A phenylalanine set in a loop, among glutamates and threonines, is the most distinctive residue of this site on a peroxiredoxin family protein from the Asgard group. The binder is a helical minibinder of 78 residues. All structures and binding outcomes here are computational estimates, and none has been measured.

Target: MSDDSKSDSQQPLNVGDPAPDFHLMASDNAECDLSDLKGEVVVLVFFSETFSEYTTEQVKMFAKLHRSLKRDHVNVIGVVTEPMTTIDTLVDEEQVPFRILCDFDRVVVQEFGVLAQHIDGLTMVPRPSVFVIDKRGVIIYRWLGEDHEIQPDIEEIAQVARAAL

Starting binder: SESEESEESEEDYEELIEALKALIKAFYDGKISAFELFRLANELMKDFFKKQGKHASPEERDALYAVFLEVIEEKNAQ

Co-folded model of the target and the binder:
């Protein structure tokens, strides 16, 4: 089995599960609560780290997705486990148009079951992953990355998000 | 030997520190951006631990980032 949830004794959440609420500080220095987004579709993206070419590529992909779905009130939201100031550096350098949340304490990544003990030279970082959460707070799509080489299918994610409107 | 292995580990650590100092200097000289400073330093750290058959821990990454955040703040205050 290639799913890291088995090695961490926690499994990633499944399609059909309610998404746990979270309360995190965002890159715009505002708090972000998942419960405040009920009634809207959320694309939740977990990034393993801020300062890599793999993450930079992901951010650009999800920036385009965000712009394409913004009129439909789909929220693209990133999550990392690094300090807010490193997130601010990424957001400023890449002009990231969506919020990135600081899960420094790893509470949210653990609740979603995506905290990797070991992945590609790192420990205790989120595995690359995407969840689409519908208007009622239910997970309707899940992508789980195995490494820092393969990216998710952005067109598939867009189709799922639009279908949930 | 243990003494030779200890001396080799200290040399590898010192090489990492010298490379990080070179990156900091490049940042101060305006040759690389703050983002490039973090990205290149992160790769040096990961390569360092990879040579030892290890993975970089959050504590090691946080310590590195704390140093560079101070460097960036100091330069921006100029």

The starting binder, for which no reliable bound pose is predicted, is the first lead.

## Variant 1: positions 7 and 38

Benchmarked against the start, the variant with proline in place of Glu7 and leucine in place of Phe38 ranks higher for predicted binding and becomes the current lead. A pose emerges, with Leu38 in the binder's second helix resting against target Phe51. Pro7 makes no lasting contact, so leucine is the likelier cause, though neither is tested alone.

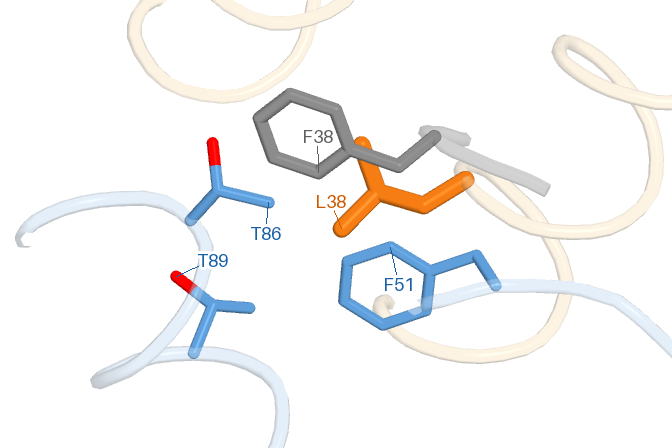
Leucine (new, orange) in place of Phe38 (old, gray), with target Phe51, Thr86 and Thr89 in blue. The close-ups each come from a single predicted structure, whose polar contacts are dashed; the discussion ignores those that don't recur across predictions.

## Variant 2: positions 34 and 55

Isoleucine in place of Ala34 and lysine in place of His55 make predicted binding far worse, leaving no dependable pose. In the current lead, Ala34 lies against target Glu93, and His55, in a binder loop, against target His118, Gly121 and Leu122. Either substitution could disturb the fit.

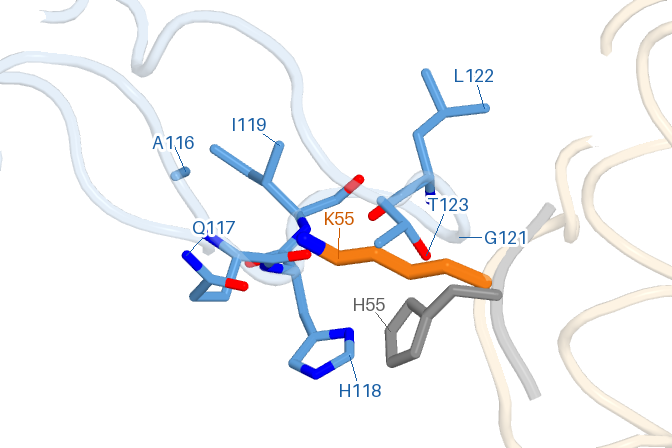
Lysine in place of His55, overlaid on the earlier pose, near target His118, Gly121 and Leu122.

## Variant 3: positions 35, 38 and 65

With arginine in place of Phe35, isoleucine in place of Leu38 and methionine in place of Tyr65, the binder is expected to fall far behind the current lead. No clear pose survives. All three original residues touch target Phe51, so the substitutions may together dismantle the hydrophobic cluster around it.

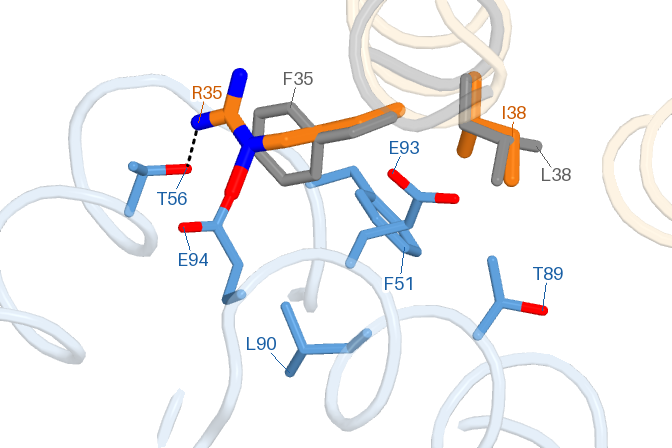
Arginine in place of Phe35 and isoleucine in place of Leu38, with target Phe51, Glu93 and Glu94.

## Variant 4: positions 35, 38 and 69

The variant with histidine in place of Phe35 and phenylalanine in place of both Leu38 and Leu69 ranks far lower for predicted binding. Its placement is uncertain. The binder's leucines had met target Phe51 (Leu38) and Thr85 and Thr89 (Leu69), and rigid rings may crowd these surfaces.

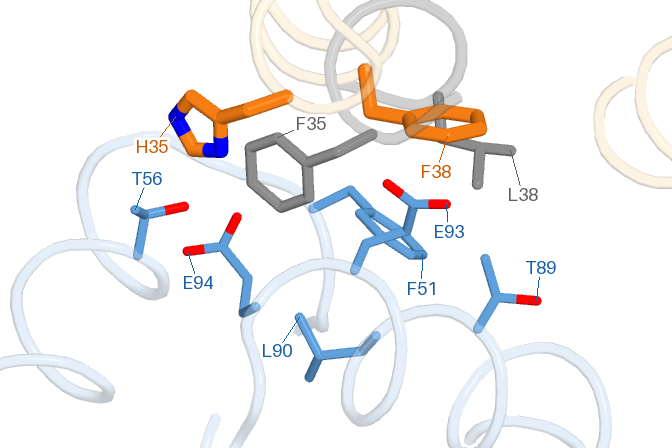
Histidine in place of Phe35 and phenylalanine in place of Leu38, overlaid on the earlier pose, near target Phe51 and Glu94.

## Variant 5: positions 34 and 65

Leucine in place of Ala34 and arginine in place of Tyr65 worsen modelled binding. The pose again becomes unreliable. Tyr65, in the binder's third helix, had covered target Phe51 and Thr86, which a charged, flexible chain may do poorly, although the extra bulk beside target Glu93 could also matter.

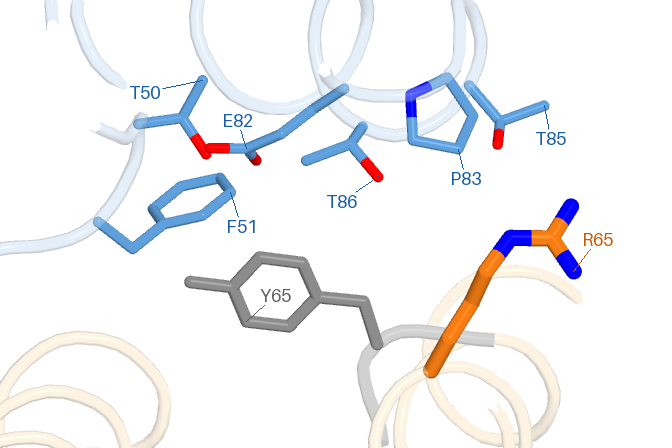
Arginine in place of Tyr65, overlaid on the earlier pose, near target Phe51 and Thr86.

## Variant 6: positions 35, 61 and 69

Carrying asparagine in place of Phe35, glutamine in place of Arg61 and serine in place of Leu69, the binder is predicted to trail the current lead badly. No pose is well defined. It sheds two hydrophobic side chains and a positive charge beside target Glu82, and their effects cannot be separated.

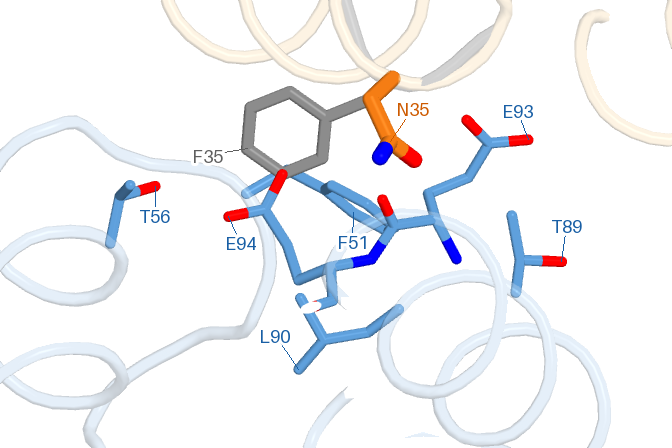
Asparagine in place of Phe35, overlaid on the earlier pose, near target Phe51, Glu93 and Glu94.

## Variant 7: positions 56 and 57

The variant with aspartate in place of Ala56 and tyrosine in place of Ser57 ranks far lower for computed binding, with no convincing pose. The binder's Ala56 had formed backbone hydrogen bonds with target Gly121 and Thr123, while Ser57 only grazed Thr123. Added charge or bulk may upset this loop pairing.

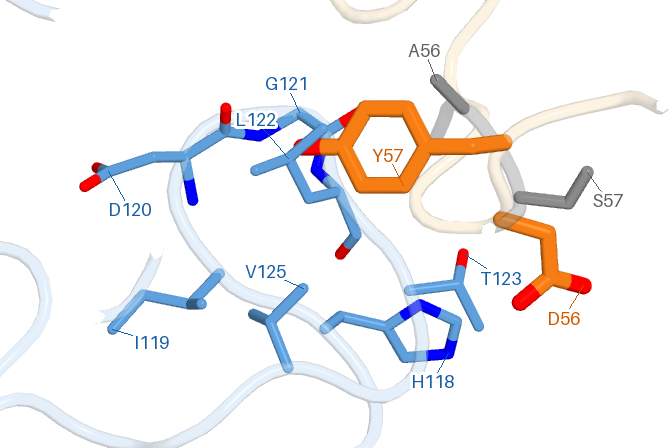
Aspartate in place of Ala56 and tyrosine in place of Ser57, overlaid on the earlier pose, near target Gly121 and Thr123.

## Variant 8: position 35

Isoleucine in place of Phe35 makes predicted binding far better, and this variant becomes the current lead. Ile35 keeps the ring's contacts with target Phe51, Glu93 and Glu94 but no longer reaches target Thr56. Since it gains no partner, the benefit plausibly comes from an easier fit for a smaller side chain.

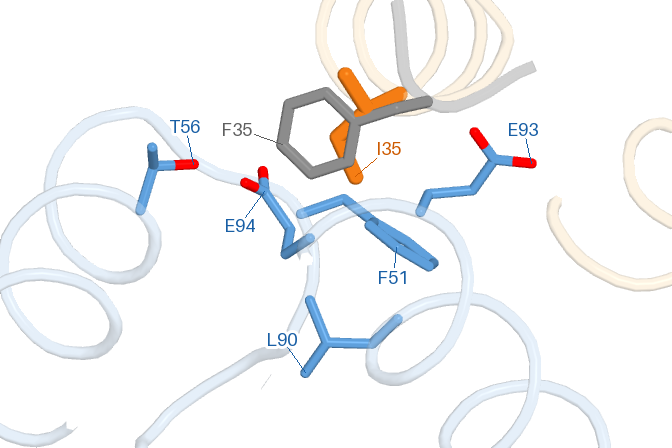
Isoleucine in place of Phe35, with target Phe51, Thr56, Glu93 and Glu94.

## Variant 9: positions 55 and 65

With proline in place of His55 and phenylalanine in place of Tyr65, the binder is expected to track the current lead closely. Pro55 meets the same target loop residues as histidine, suggesting that shape matters more there than hydrogen bonding. Phe65 keeps target Phe51 but loses Thr86. Neither is adopted.

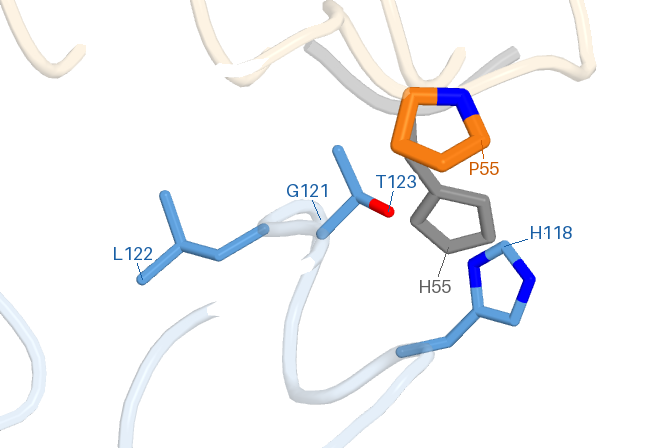
Proline in place of His55, with target His118, Gly121, Leu122 and Thr123.

## Variant 10: position 34

The variant with lysine in place of Ala34 ranks lower for predicted binding. Lys34 adds a salt bridge to target Glu93, and other bridges appear, but the binder's Pro58 leaves target Met124. Exposed ion pairs may not repay lost packing, though the contacts do not settle the cause.

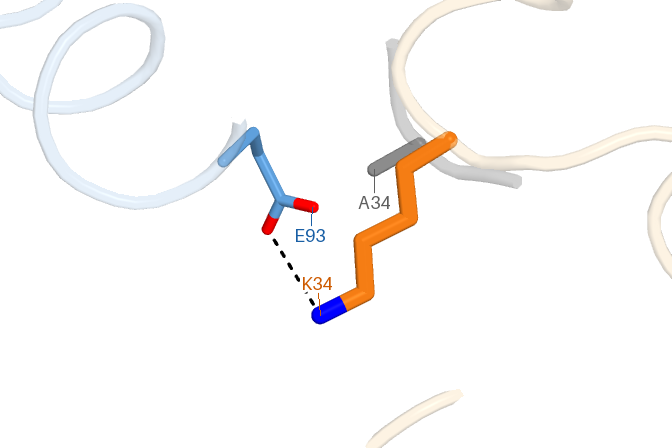
Lysine in place of Ala34, with target Glu93.

## Variant 11: positions 3 and 56

Glutamate in place of Ser3 and isoleucine in place of Ala56 leave modelled binding about the same, and the current lead stands. Position 3 stays out of the interface. Ile56 preserves the backbone hydrogen bonds and adds contact with target Leu122, without evident benefit.

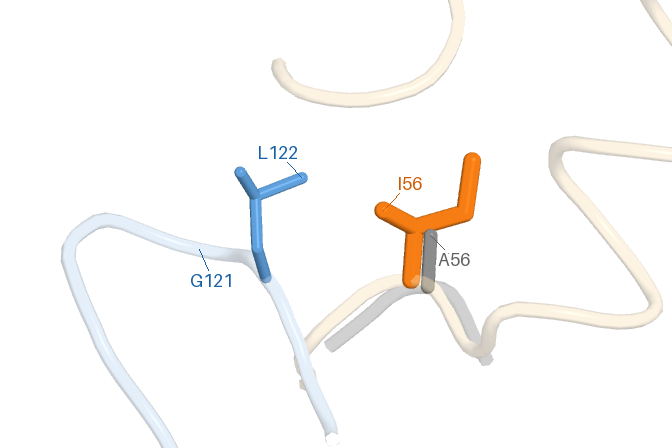
Isoleucine in place of Ala56, with target Gly121 and Leu122.

## Variant 12: positions 38 and 55

With phenylalanine in place of Leu38 and tyrosine in place of His55, the binder is predicted to fall well short of the current lead. Every design with Phe38, this one included, lacks a reliable pose, suggesting too little room beside target Phe51. Tyrosine may also crowd the target's His118 loop.

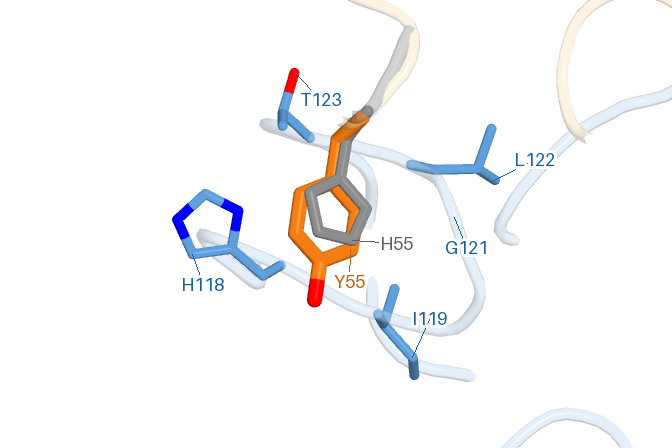
Tyrosine in place of His55, with target His118, Gly121, Leu122 and Thr123.

## Variant 13: positions 43, 56 and 62

The variant with lysine in place of Glu43 and isoleucine in place of both Ala56 and Asp62 ranks about equally for computed binding and is set aside. Lys43 finds no partner, and Ile56 again keeps the backbone bonds. Ile62 removes a negative charge near target Glu82 and reaches target Phe104, but losses elsewhere, including the bridge from binder Lys46 to target Asp120, may offset this.

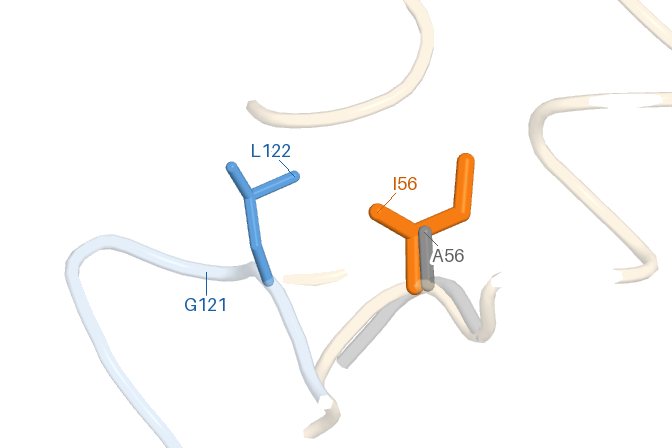
Isoleucine in place of Ala56, beside target Gly121 and Leu122.

## Variant 14: position 45

Glutamate in place of Met45 makes predicted binding far worse, and the pose dissolves. This second-helix methionine only brushes target Leu122, so its contacts explain little. It may support the binder's own core, where a charge would be costly.

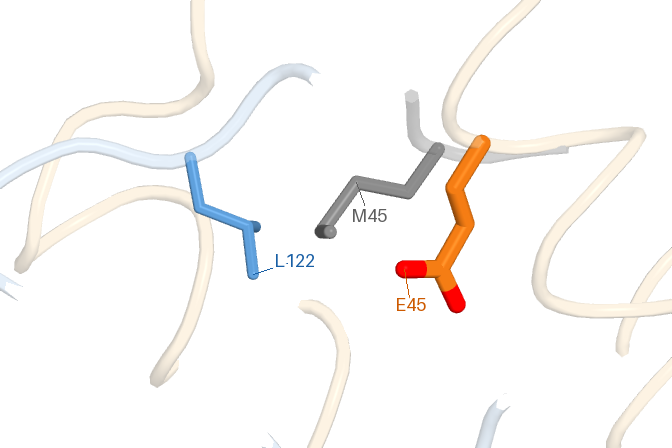
Glutamate in place of Met45, overlaid on the earlier pose, near target Leu122.

## Variant 15: positions 9 and 65

With aspartate in place of Ser9 and phenylalanine in place of Tyr65, the binder is expected to match the current lead, which is retained. Position 9 makes no stable contact. Phe65 again holds target Phe51 and releases Thr86, so the hydroxyl appears dispensable.

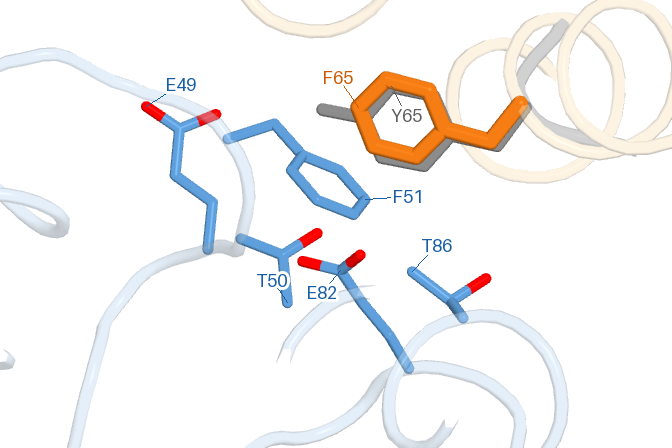
Phenylalanine in place of Tyr65, with target Phe51 and Thr86.

## Variant 16: positions 61 and 62

The variant with glutamine in place of Arg61 and glutamate in place of Asp62 ranks lower for predicted binding. Gln61 trades contact with target Glu82 for a hydrogen bond to target Glu49, while Glu62 keeps target Pro83 and gains Phe104. Losing a positive charge between two glutamates probably outweighs escaping the repulsion of target Arg106.

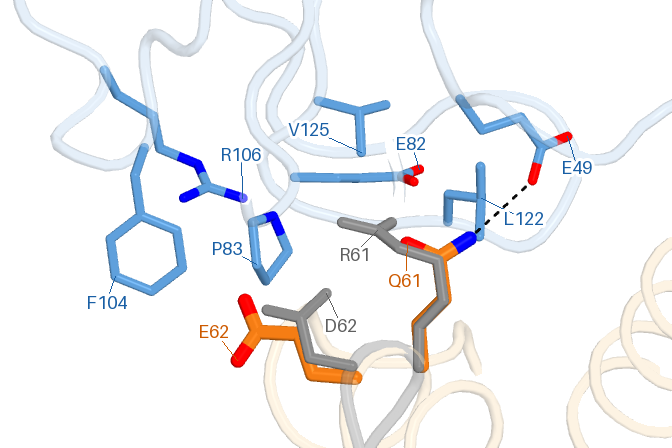
Glutamine in place of Arg61 and glutamate in place of Asp62, with target Glu49, Glu82, Pro83, Phe104 and Arg106.

## Variant 17: positions 39, 57 and 65

Lysine in place of Arg39, threonine in place of Ser57 and phenylalanine in place of Tyr65 improve modelled binding, and all pass into the current lead. Lys39 keeps arginine's packing on target Phe51, Ser52 and Glu53, adding salt bridges to Glu53 and Glu94 and a hydrogen bond to Thr56. Thr57 still only skims target Thr123, and Phe65 appeared neutral earlier, so lysine is the probable, though unisolated, contributor.

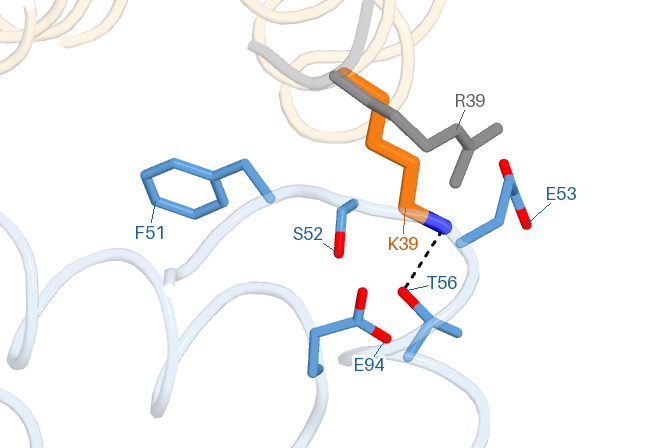
Lysine in place of Arg39, with target Phe51, Ser52, Glu53, Thr56 and Glu94.

## Variant 18: positions 35 and 48

With serine in place of Ile35 and tyrosine in place of Phe48, the binder is predicted to outbind the current lead, and both are kept. Ser35 exchanges packing for a hydrogen bond to target Glu94, while binder Phe65 gains target Thr86 and binder Arg61 bonds to the backbone of target Thr50. The small serine may let the helices settle, although Tyr48, with no lasting target contact, could act indirectly.

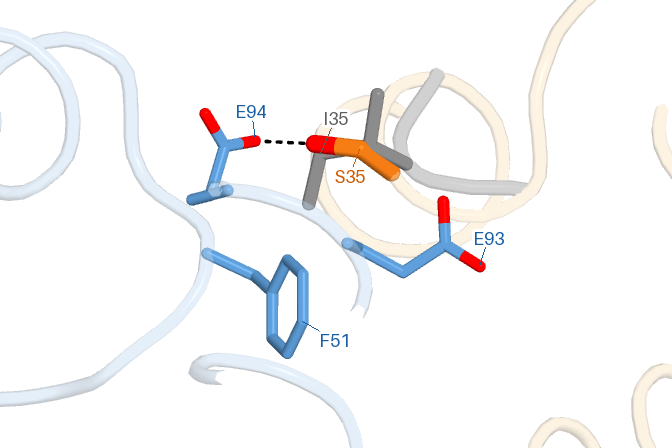
Serine in place of Ile35, with target Phe51, Glu93 and Glu94.

## What the predictions favor

Variant 18 is the best design, with a confidently modelled interface and far better predicted binding than the start. It carries Pro7, Ser35, Leu38, Lys39, Tyr48, Thr57 and Phe65.

Final binder: SESEESPESEEDYEELIEALKALIKAFYDGKISASELLKLANELMKDYFKKQGKHATPEERDALFAVFLEVIEEKNAQ

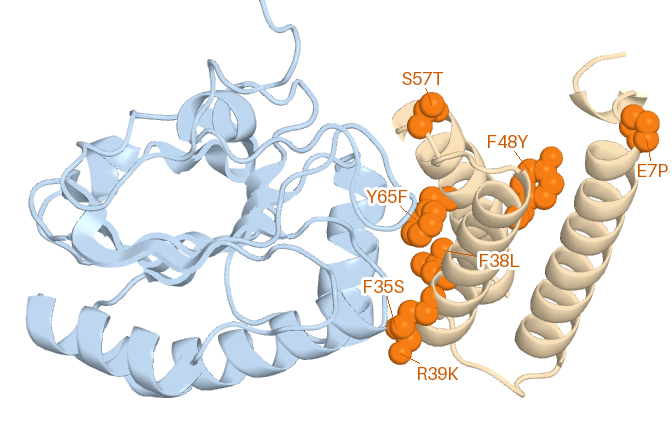
The final complex, with the target pale blue, the binder pale orange and side chains that differ from the start as orange spheres.

The predictions favor surrounding target Phe51 with leucine at binder position 38, lysine at 39 and an aromatic ring at 65, with Leu69 lying on the neighboring target threonines. Position 35 does better with isoleucine or serine than with phenylalanine, and alanine remains preferred at 34.

The target's acidic rim suits polar and positive partners: Ser35 bonds to Glu94, Asn42 and Lys46 engage Glu49, and Arg61 bridges Glu49 and Glu82. At target Gly121 and Thr123, the binder needs the backbone of position 56, which accepts alanine or isoleucine, next to a compact histidine or proline at 55.

The predictions argue against phenylalanine at 38, glutamate in place of Met45 and lysine at 34, despite its salt bridge. Less certainly, because they appear only alongside other substitutions, they disfavor long or bulky residues at 55 and 57, aspartate at 56, and the loss of Arg61 or the ring at 65.